# Designing a minibinder against an acyl carrier protein

The target was an acyl carrier protein from Actinomycetes, a member of the family that holds growing acyl chains during biosynthesis.

Target sequence: MAVEVSADQVRDAVKAYLGRFLDDMDGMEDVDLISGGLLDSLVAVQLIDFIQNRFGVTVDDEDLEIANFDSVNRVVAFVERKRGRA

Starting 81-residue binder: MSELMAEFQLVLIKLYMYVRYGSLSPDRARKDIAKYKRIKRELKESGEVSSEEISEIVNRVREALDTEEQKRRFDRFIESD

In silico complex, binder last:
């Protein structure tokens, strides 16, 4: 049984995780989470840890940019980039 | 709400990411450390938040690190002159 995690599955998991901290994630896939002031620094670092552990991806030196994690759709793009070729 | 506070939060996240995920020398982190110090000073001068509130924000990020070695590395970044 291969683990196939689609872009939609990544998006849903990230939205479910953020739902613990934010009241309304409906339609907010492109909203700036960190730079837009929705997440404080503690929740933001917890999100990054969640992404690495949940999807088995590694944050390398070239990935150390907050923009990679600053919206649900940016997280999806980051995960897809780290897991495979586009 | 405050743009200055948002910038402070972003630089703290960057310093955390360096310690947690990157193998950094102090030289490579030096630009972000300088930015942290400048924004911290501007926050104190603005009067929006107390020095105690600033310290609490920094400590929450510090406590999210897993190991004492990571915390010690982080402390060097935020305490350097």
């Amino acid at each position: 049984m291969a683990v196939e995690v689609s872009a939609d599955q990544v998006r849903d998991a990230v939205k479910a995780y953020l739902g613990r901290f934010l009241d309304d994630m409906d339609g907010m896939e492109d909203v700036d989470l960190i730079s837009g002031g929705l997440l404080d620094s503690l929740v933001a670092v917890q999100l990054i840890d969640f992404i690495q552990n949940r999807f088995g991806v590694t944050v390398d030196d070239e990935d150390l940019e907050i923009a990679n994690f600053d919206s649900v759709n940016r997280v999806v793009a980051f995960v897809e980039r780290k897991r495979g070729r586009a | 709400m405050s743009e200055l506070m948002a910038e402070f939060q972003l630089v703290l996240i960057k310093l955390y990411m360096y310690v947690r995920y990157g193998s950094l020398s102090p030289d490579r982190a030096r630009k972000d450390i300088a930015k942290y110090k400048r924004i911290k000073r501007e926050l104190k001068e603005s009067g929006e938040v107390s020095s105690e509130e600033i310290s609490e924000i920094v400590n929450r990020v510090r406590e999210a690190l897993d190991t004492e070695e990571q915390k010690r590395r982080f402390d060097r970044f935020i305490e350097s002159d």

The site was largely helical. It combined hydrophobic target residues, including Ile34, Val45, Ile48, Leu64 and Ile66, with polar Ser41 and acidic Asp40, Asp49 and Asp61. The binder met it mainly through its first helix.

All structures and binding effects described here were computed, and none was measured in a laboratory. Each candidate was built on the best design so far, called the reference, and compared with it. Mutations always refer to the binder.

## Q9H+K14R

Binder Gln9 packed against target Asp40 and Ser41 and hydrogen-bonded to Ser41, while Lys14 grazed target Leu64 and Ile66. The variant was predicted to bind more weakly than the reference. No reliable pose emerged, so the contacts offered no explanation.

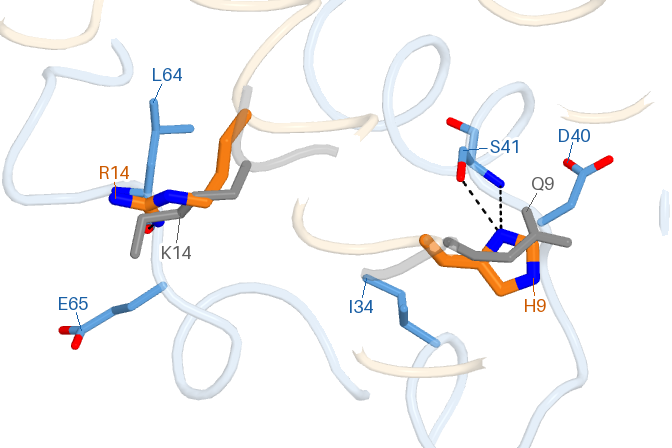
Q9H+K14R near target Asp40, Ser41 and Leu64, with old side chains gray, new ones orange and target residues blue. Here and below, any dashes link polar atoms that lie close in one sampled model; the text counts only contacts that most of the models share.

## L10M+Y18R

Binder Leu10 lay against target Ile34, Ser35 and Ile66, and Tyr18 against target Leu64. Predicted binding improved, and this candidate became the reference. Both replacements kept those partners, and binder Ser23 gained hydrogen bonds to target Asp61. Flexible methionine may have fitted better, or arginine may have suited the acidic surroundings.

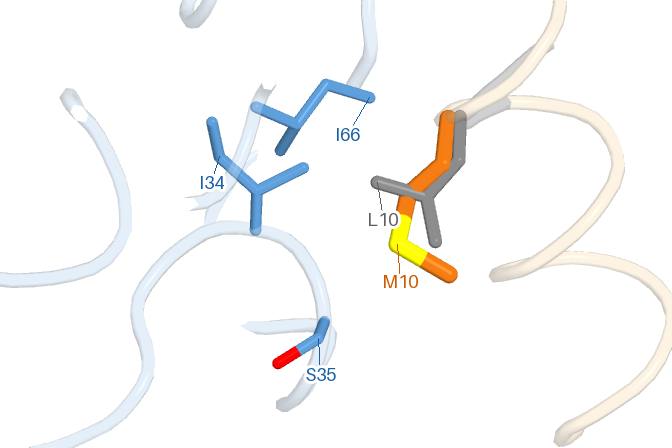
L10M beside target Ile34, Ser35 and Ile66.

## Y21I+R28F

Binder Tyr21 rested on target Ile48, Gln52 and Val59, while Arg28 brushed target Asp61. The pair produced much weaker modelled binding. Ile21 instead touched target Asp60, Asp61 and Leu64, and binder Lys14 lost its salt bridge to target Glu65. Isoleucine probably lacked the reach of the ring, and phenylalanine offered Asp61 no complementary charge.

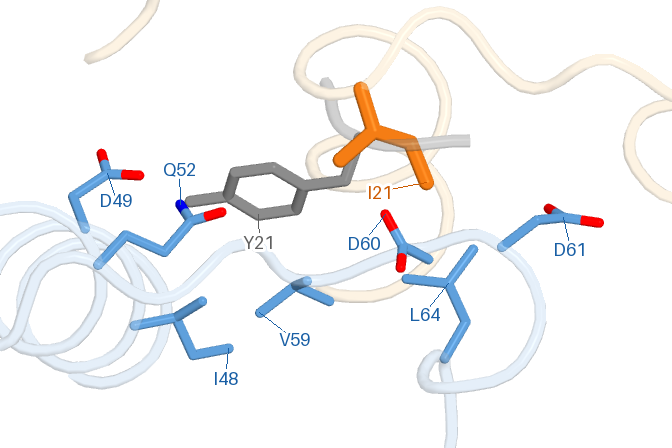
Y21I among target Ile48, Gln52, Val59, Asp61 and Leu64.

## L12I+Y16L

Binder Leu12 grazed target Ser41, and Tyr16 packed against target Val45. With these swaps, the design ended up a far weaker predicted binder. Leu16 still met Val45, but Ile12 made no lasting contact, and binder Gln9 lost its hold on target Asp40 and the Ser41 backbone. The altered shapes may have unsettled the helix.

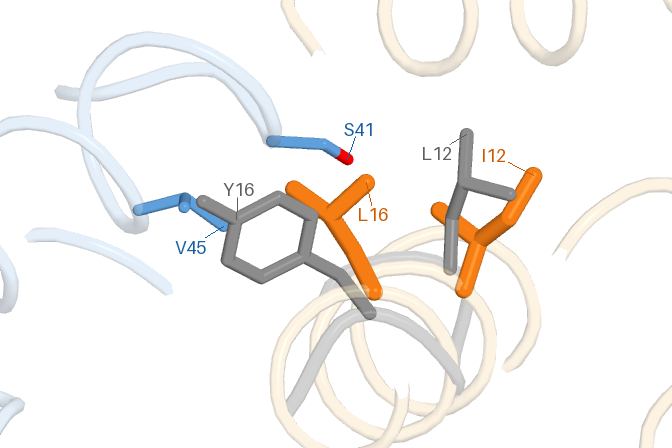
L12I+Y16L near target Ser41 and Val45.

## I13Q+S46R

Binder Ile13 sat among target Ser41, Ala44, Val45 and Ile66, whereas Ser46 had no steady partner. Set against the reference, the candidate's computed binding was far inferior. No dependable pose was found, though burying a polar amide in this largely hydrophobic patch was a plausible cause.

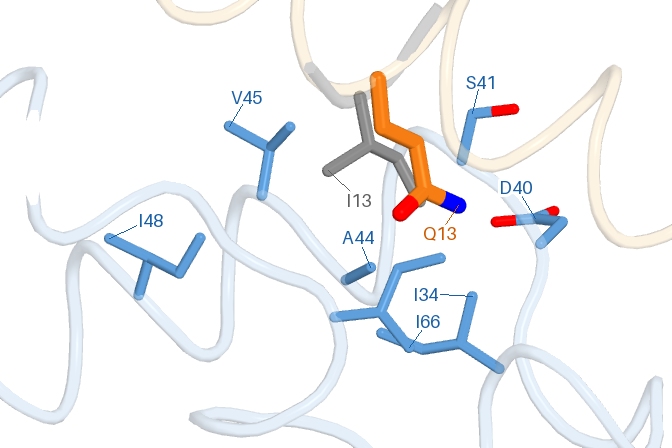
I13Q near target Ser41, Ala44, Val45 and Ile66.

## A6Y+M10L

Binder Ala6 skimmed target Ser35, and Met10 packed against target Ile34, Ser35 and Ile66. The variant was expected to bind far more weakly. Tyr6 now lay on Ser35, which the restored Leu10 no longer touched. The bulky ring may have crowded this corner, although the return to leucine could also have contributed.

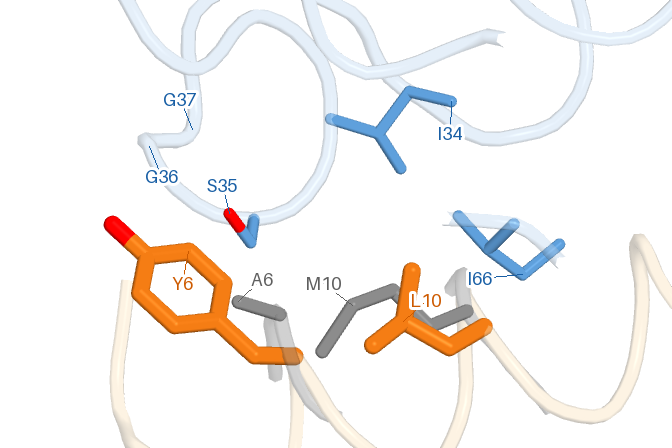
A6Y+M10L beside target Ile34, Ser35 and Ile66.

## Q9L+Y21Q

Binder Gln9 hydrogen-bonded to target Ser41, and Tyr21 covered target Ile48, Gln52 and Val59. Predicted binding deteriorated sharply, and the pose shifted. Leu9 packed against target Ile34 and Ser41 without hydrogen bonds, while Gln21 made a hydrogen bond to Gln52 but lost the packing. Each position had apparently surrendered a useful kind of chemistry.

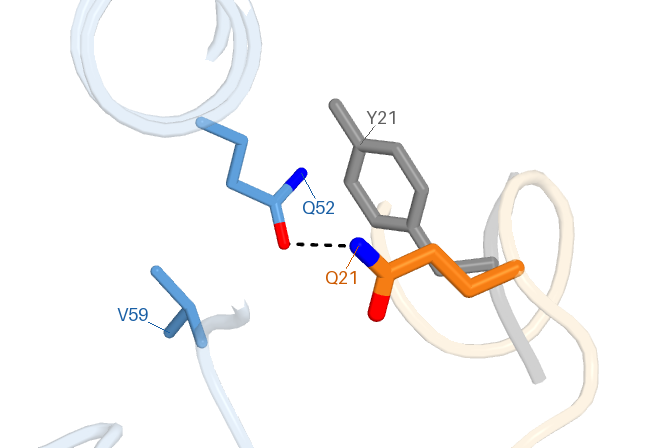
Y21Q near target Gln52 and Val59, with the old binder overlaid on the new pose.

## Q9E+R28Q

Binder Gln9 adjoined target Asp40 and Ser41, and Arg28 lightly touched target Asp61. The result was much weaker computed binding. Glu9 retained the glutamine's contacts, while Gln28 had no steady ones. Charge was the likely problem, since the pair put an acid beside Asp40 and removed a positive charge near Asp61.

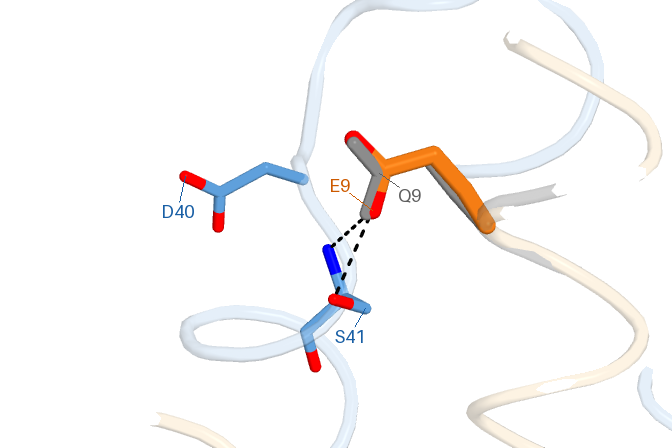
Q9E beside target Asp40 and Ser41.

## M1I+M17L

Binder Met1 touched target Gly37, and Met17 packed against target Ile48 and Leu64. The substitutions left a weaker predicted binder. Ile1 disengaged, and although Leu17 kept its partners, binder Met10 lost target Ile34 and Ser35, and Tyr21 lost Ile48. Branched leucine may have seated the helix differently.

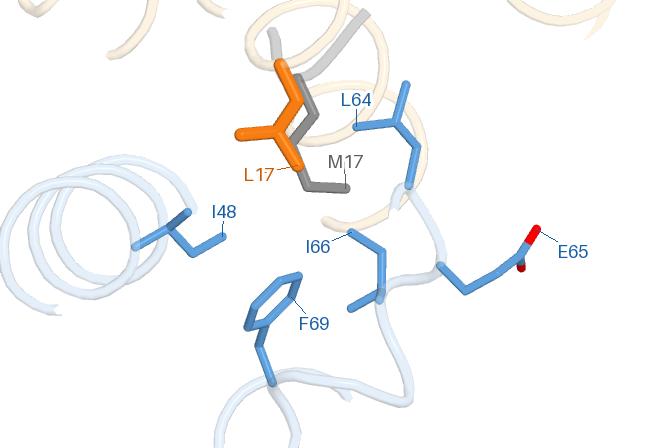
M17L near target Ile48, Leu64 and Phe69.

## Q9E+L12F

Binder Gln9 hydrogen-bonded to target Ser41, which Leu12 only grazed. Compared with the reference, modelled binding was far poorer, and no credible pose emerged. Repulsion between Glu9 and target Asp40 was again possible, as was crowding by phenylalanine.

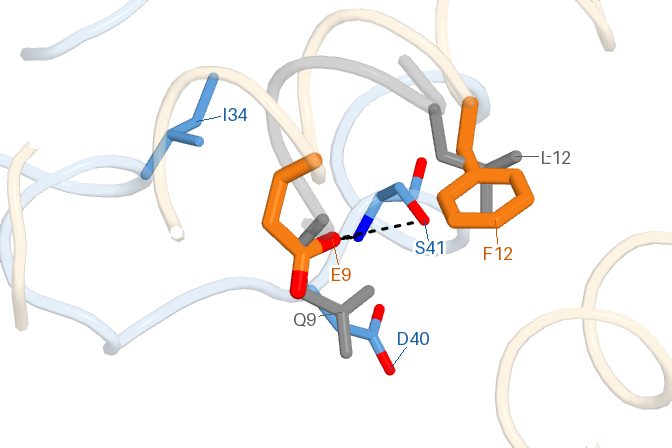
Q9E+L12F near target Ile34, Asp40 and Ser41.

## Q9H+R20I

Binder Gln9 engaged target Asp40 and Ser41, while Arg20 formed a salt bridge with target Asp49. The variant was predicted to bind much more weakly. His9 reproduced the glutamine's contacts, but Ile20 had no stable partner, and binder Ser23 lost its hydrogen bonds to target Asp61. The missing salt bridge was the likelier cause.

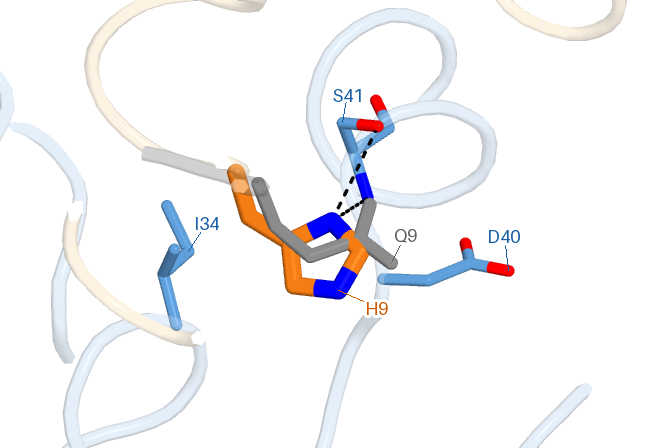
Q9H beside target Ile34, Asp40 and Ser41.

## M1V+K14G

Binder Met1 touched target Gly37. Lys14 packed against target Leu64, hydrogen-bonded to its backbone and formed a salt bridge with target Glu65. Computed binding declined. Val1 added contact with target Ser35, but Gly14 hardly reached Leu64, and binder Gln9 lost its hydrogen bonds to target Ser41. Besides removing the lysine's interactions, glycine may have loosened the helix.

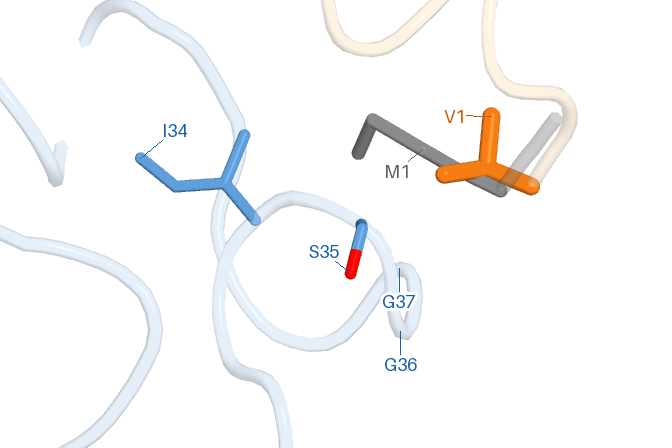
M1V near target Ser35 and Gly37, with the old binder overlaid on the new pose.

## M1K+I13M

Binder Met1 lay on target Gly37, and Ile13 on target Ser41, Ala44, Val45 and Ile66. These mutations gave far weaker predicted binding. Lys1 made no steady contact. Met13 left Ser41 and Ile66 and reached target Ile48, which binder Tyr21 no longer touched. The longer side chain may have intruded on the tyrosine's space.

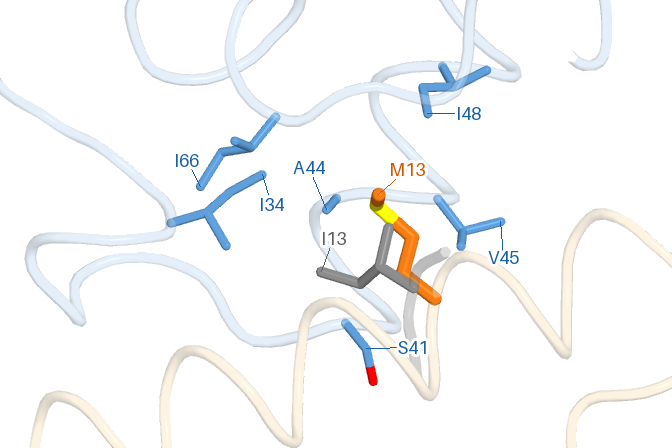
I13M among target Ser41, Ala44, Val45, Ile48 and Ile66.

## I57L+A64R

In the binder's third helix, Ile57 brushed target Ser41, and Ala64 brushed target Leu42 and Val45. After the swaps, the design was a much weaker binder in the model. Leu57 remained marginal. Arg64 packed against target Leu42, Val45 and Gln46 and paired with Asp49, while binder Arg20 lost that salt bridge. The new arginine seemed to displace an existing interaction.

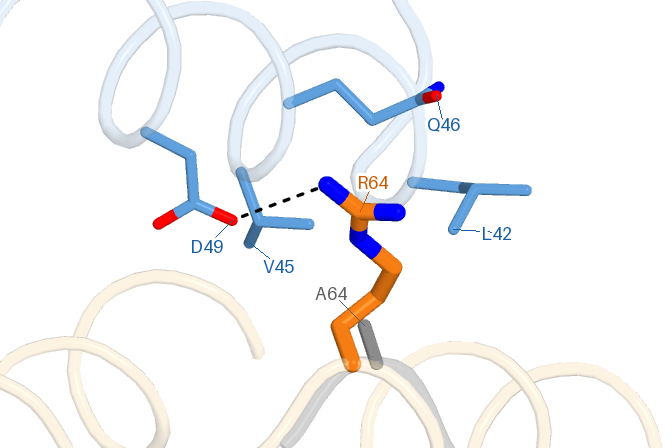
A64R near target Leu42, Val45, Gln46 and Asp49.

## R18H+R60Q

Binder Arg18 packed against target Leu64, and Arg60 against target Leu42. Beside the reference, this candidate's predicted binding was far inferior. The pose moved, with His18 just skimming target Asp61 and Gln60 staying on Leu42. Removing both positive charges probably reduced attraction to the acidic surface.

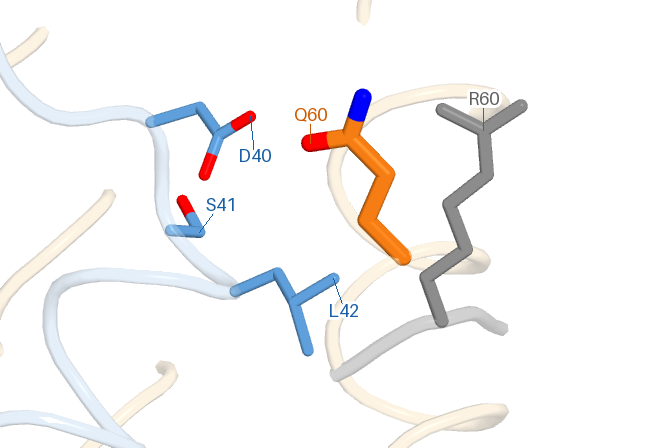
R60Q near target Asp40, Ser41 and Leu42.

## Q9H+I13V

Binder Gln9 engaged target Asp40 and Ser41, and Ile13 contacted target Ser41, Ala44, Val45 and Ile66. The variant was predicted to bind more strongly and became the reference. His9 preserved the packing and hydrogen bonds, while Val13 gave up only Ala44. Binder Leu12 settled onto Ser41 and Tyr21 hydrogen-bonded to target Gln52, although Lys14 lost its salt bridge to target Glu65. The smaller valine may have let the helix sit closer, but neither mutation was tested alone.

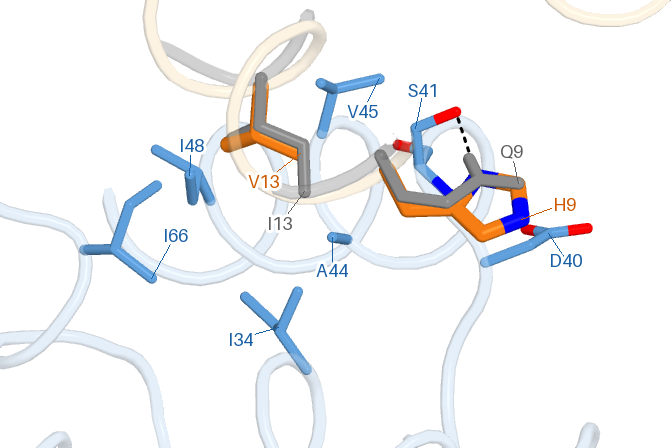
Q9H+I13V beside target Asp40, Ser41, Val45 and Ile66.

## M17Q+K31R

Binder Met17 packed against target Ile48, Leu64 and Phe69, whereas Lys31 had no lasting contact. Modelled binding worsened greatly, and the pose shifted. Gln17 kept only Leu64, and Arg31 remained unengaged. A polar amide was probably a poor match for this hydrophobic cluster.

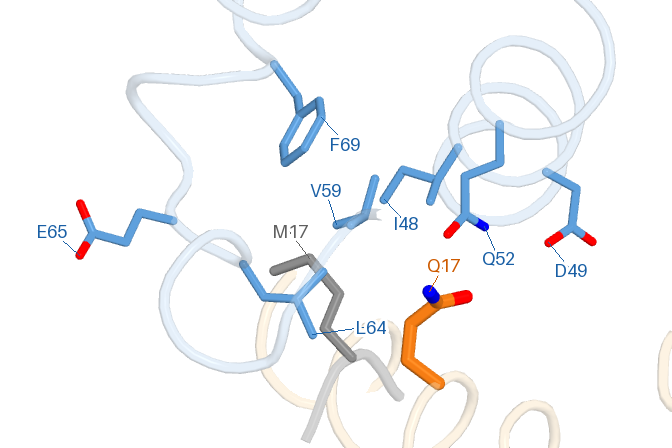
M17Q near target Ile48, Leu64 and Phe69.

## M1D+H9K

Binder Met1 touched target Gly37, while His9 packed against target Asp40 and hydrogen-bonded to Ser41. The pair yielded much weaker predicted binding. Asp1 stayed on Gly37. Lys9 reached target Ile34 and the Leu39 backbone, but binder Met10 lost target Ile34 and Ser35. Despite its favorable charge, the long lysine may have disturbed neighboring packing.

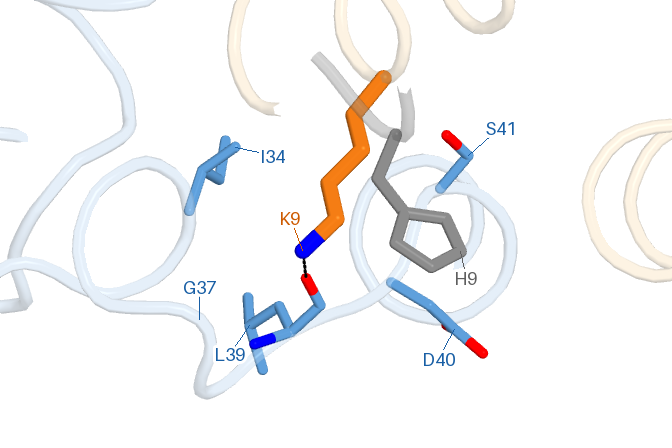
H9K near target Ile34, Leu39, Asp40 and Ser41.

## The final design

The best design carried Q9H+L10M+I13V+Y18R. It was predicted to bind far better than the starting design, with a confidently modelled interface.

Final sequence: MSELMAEFHMVLVKLYMRVRYGSLSPDRARKDIAKYKRIKRELKESGEVSSEEISEIVNRVREALDTEEQKRRFDRFIESD

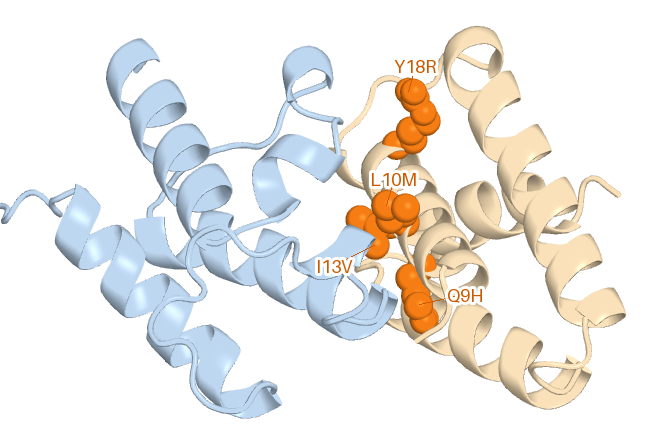
The final complex, with the target pale blue, the binder pale orange and side chains that differ from the start shown as orange spheres.

## What this target wants from a binder

Because mutations came in pairs, preferences at single positions remained inferences. The predictions favored a hydrophobic stripe along the binder's first helix: Met10 against target Ile34 and Ser35, compact Val13 against target Val45 and Ile66, and Met17 against target Ile48, Leu64 and Phe69. Binder Tyr16 and Tyr21 added aromatic packing on target Val45 and Ile48, respectively, with hydrogen bonds to Asp49.

Around that stripe, the predictions favored a neutral hydrogen-bonding side chain, histidine or glutamine, at binder position 9 facing target Ser41. They also favored keeping binder Arg20 paired with target Asp49, Lys14 against target Leu64, and Ser23 and Arg28 at target Asp61, with Arg18 and Arg60 supplying further positive charge.

Predicted binding suffered in candidates with a charged residue at binder position 9, glutamine at 13 or 17, a longer side chain at 13, or either interface tyrosine replaced. It also fell when positive charges were removed near the target's acids, or when an added arginine competed for Asp49.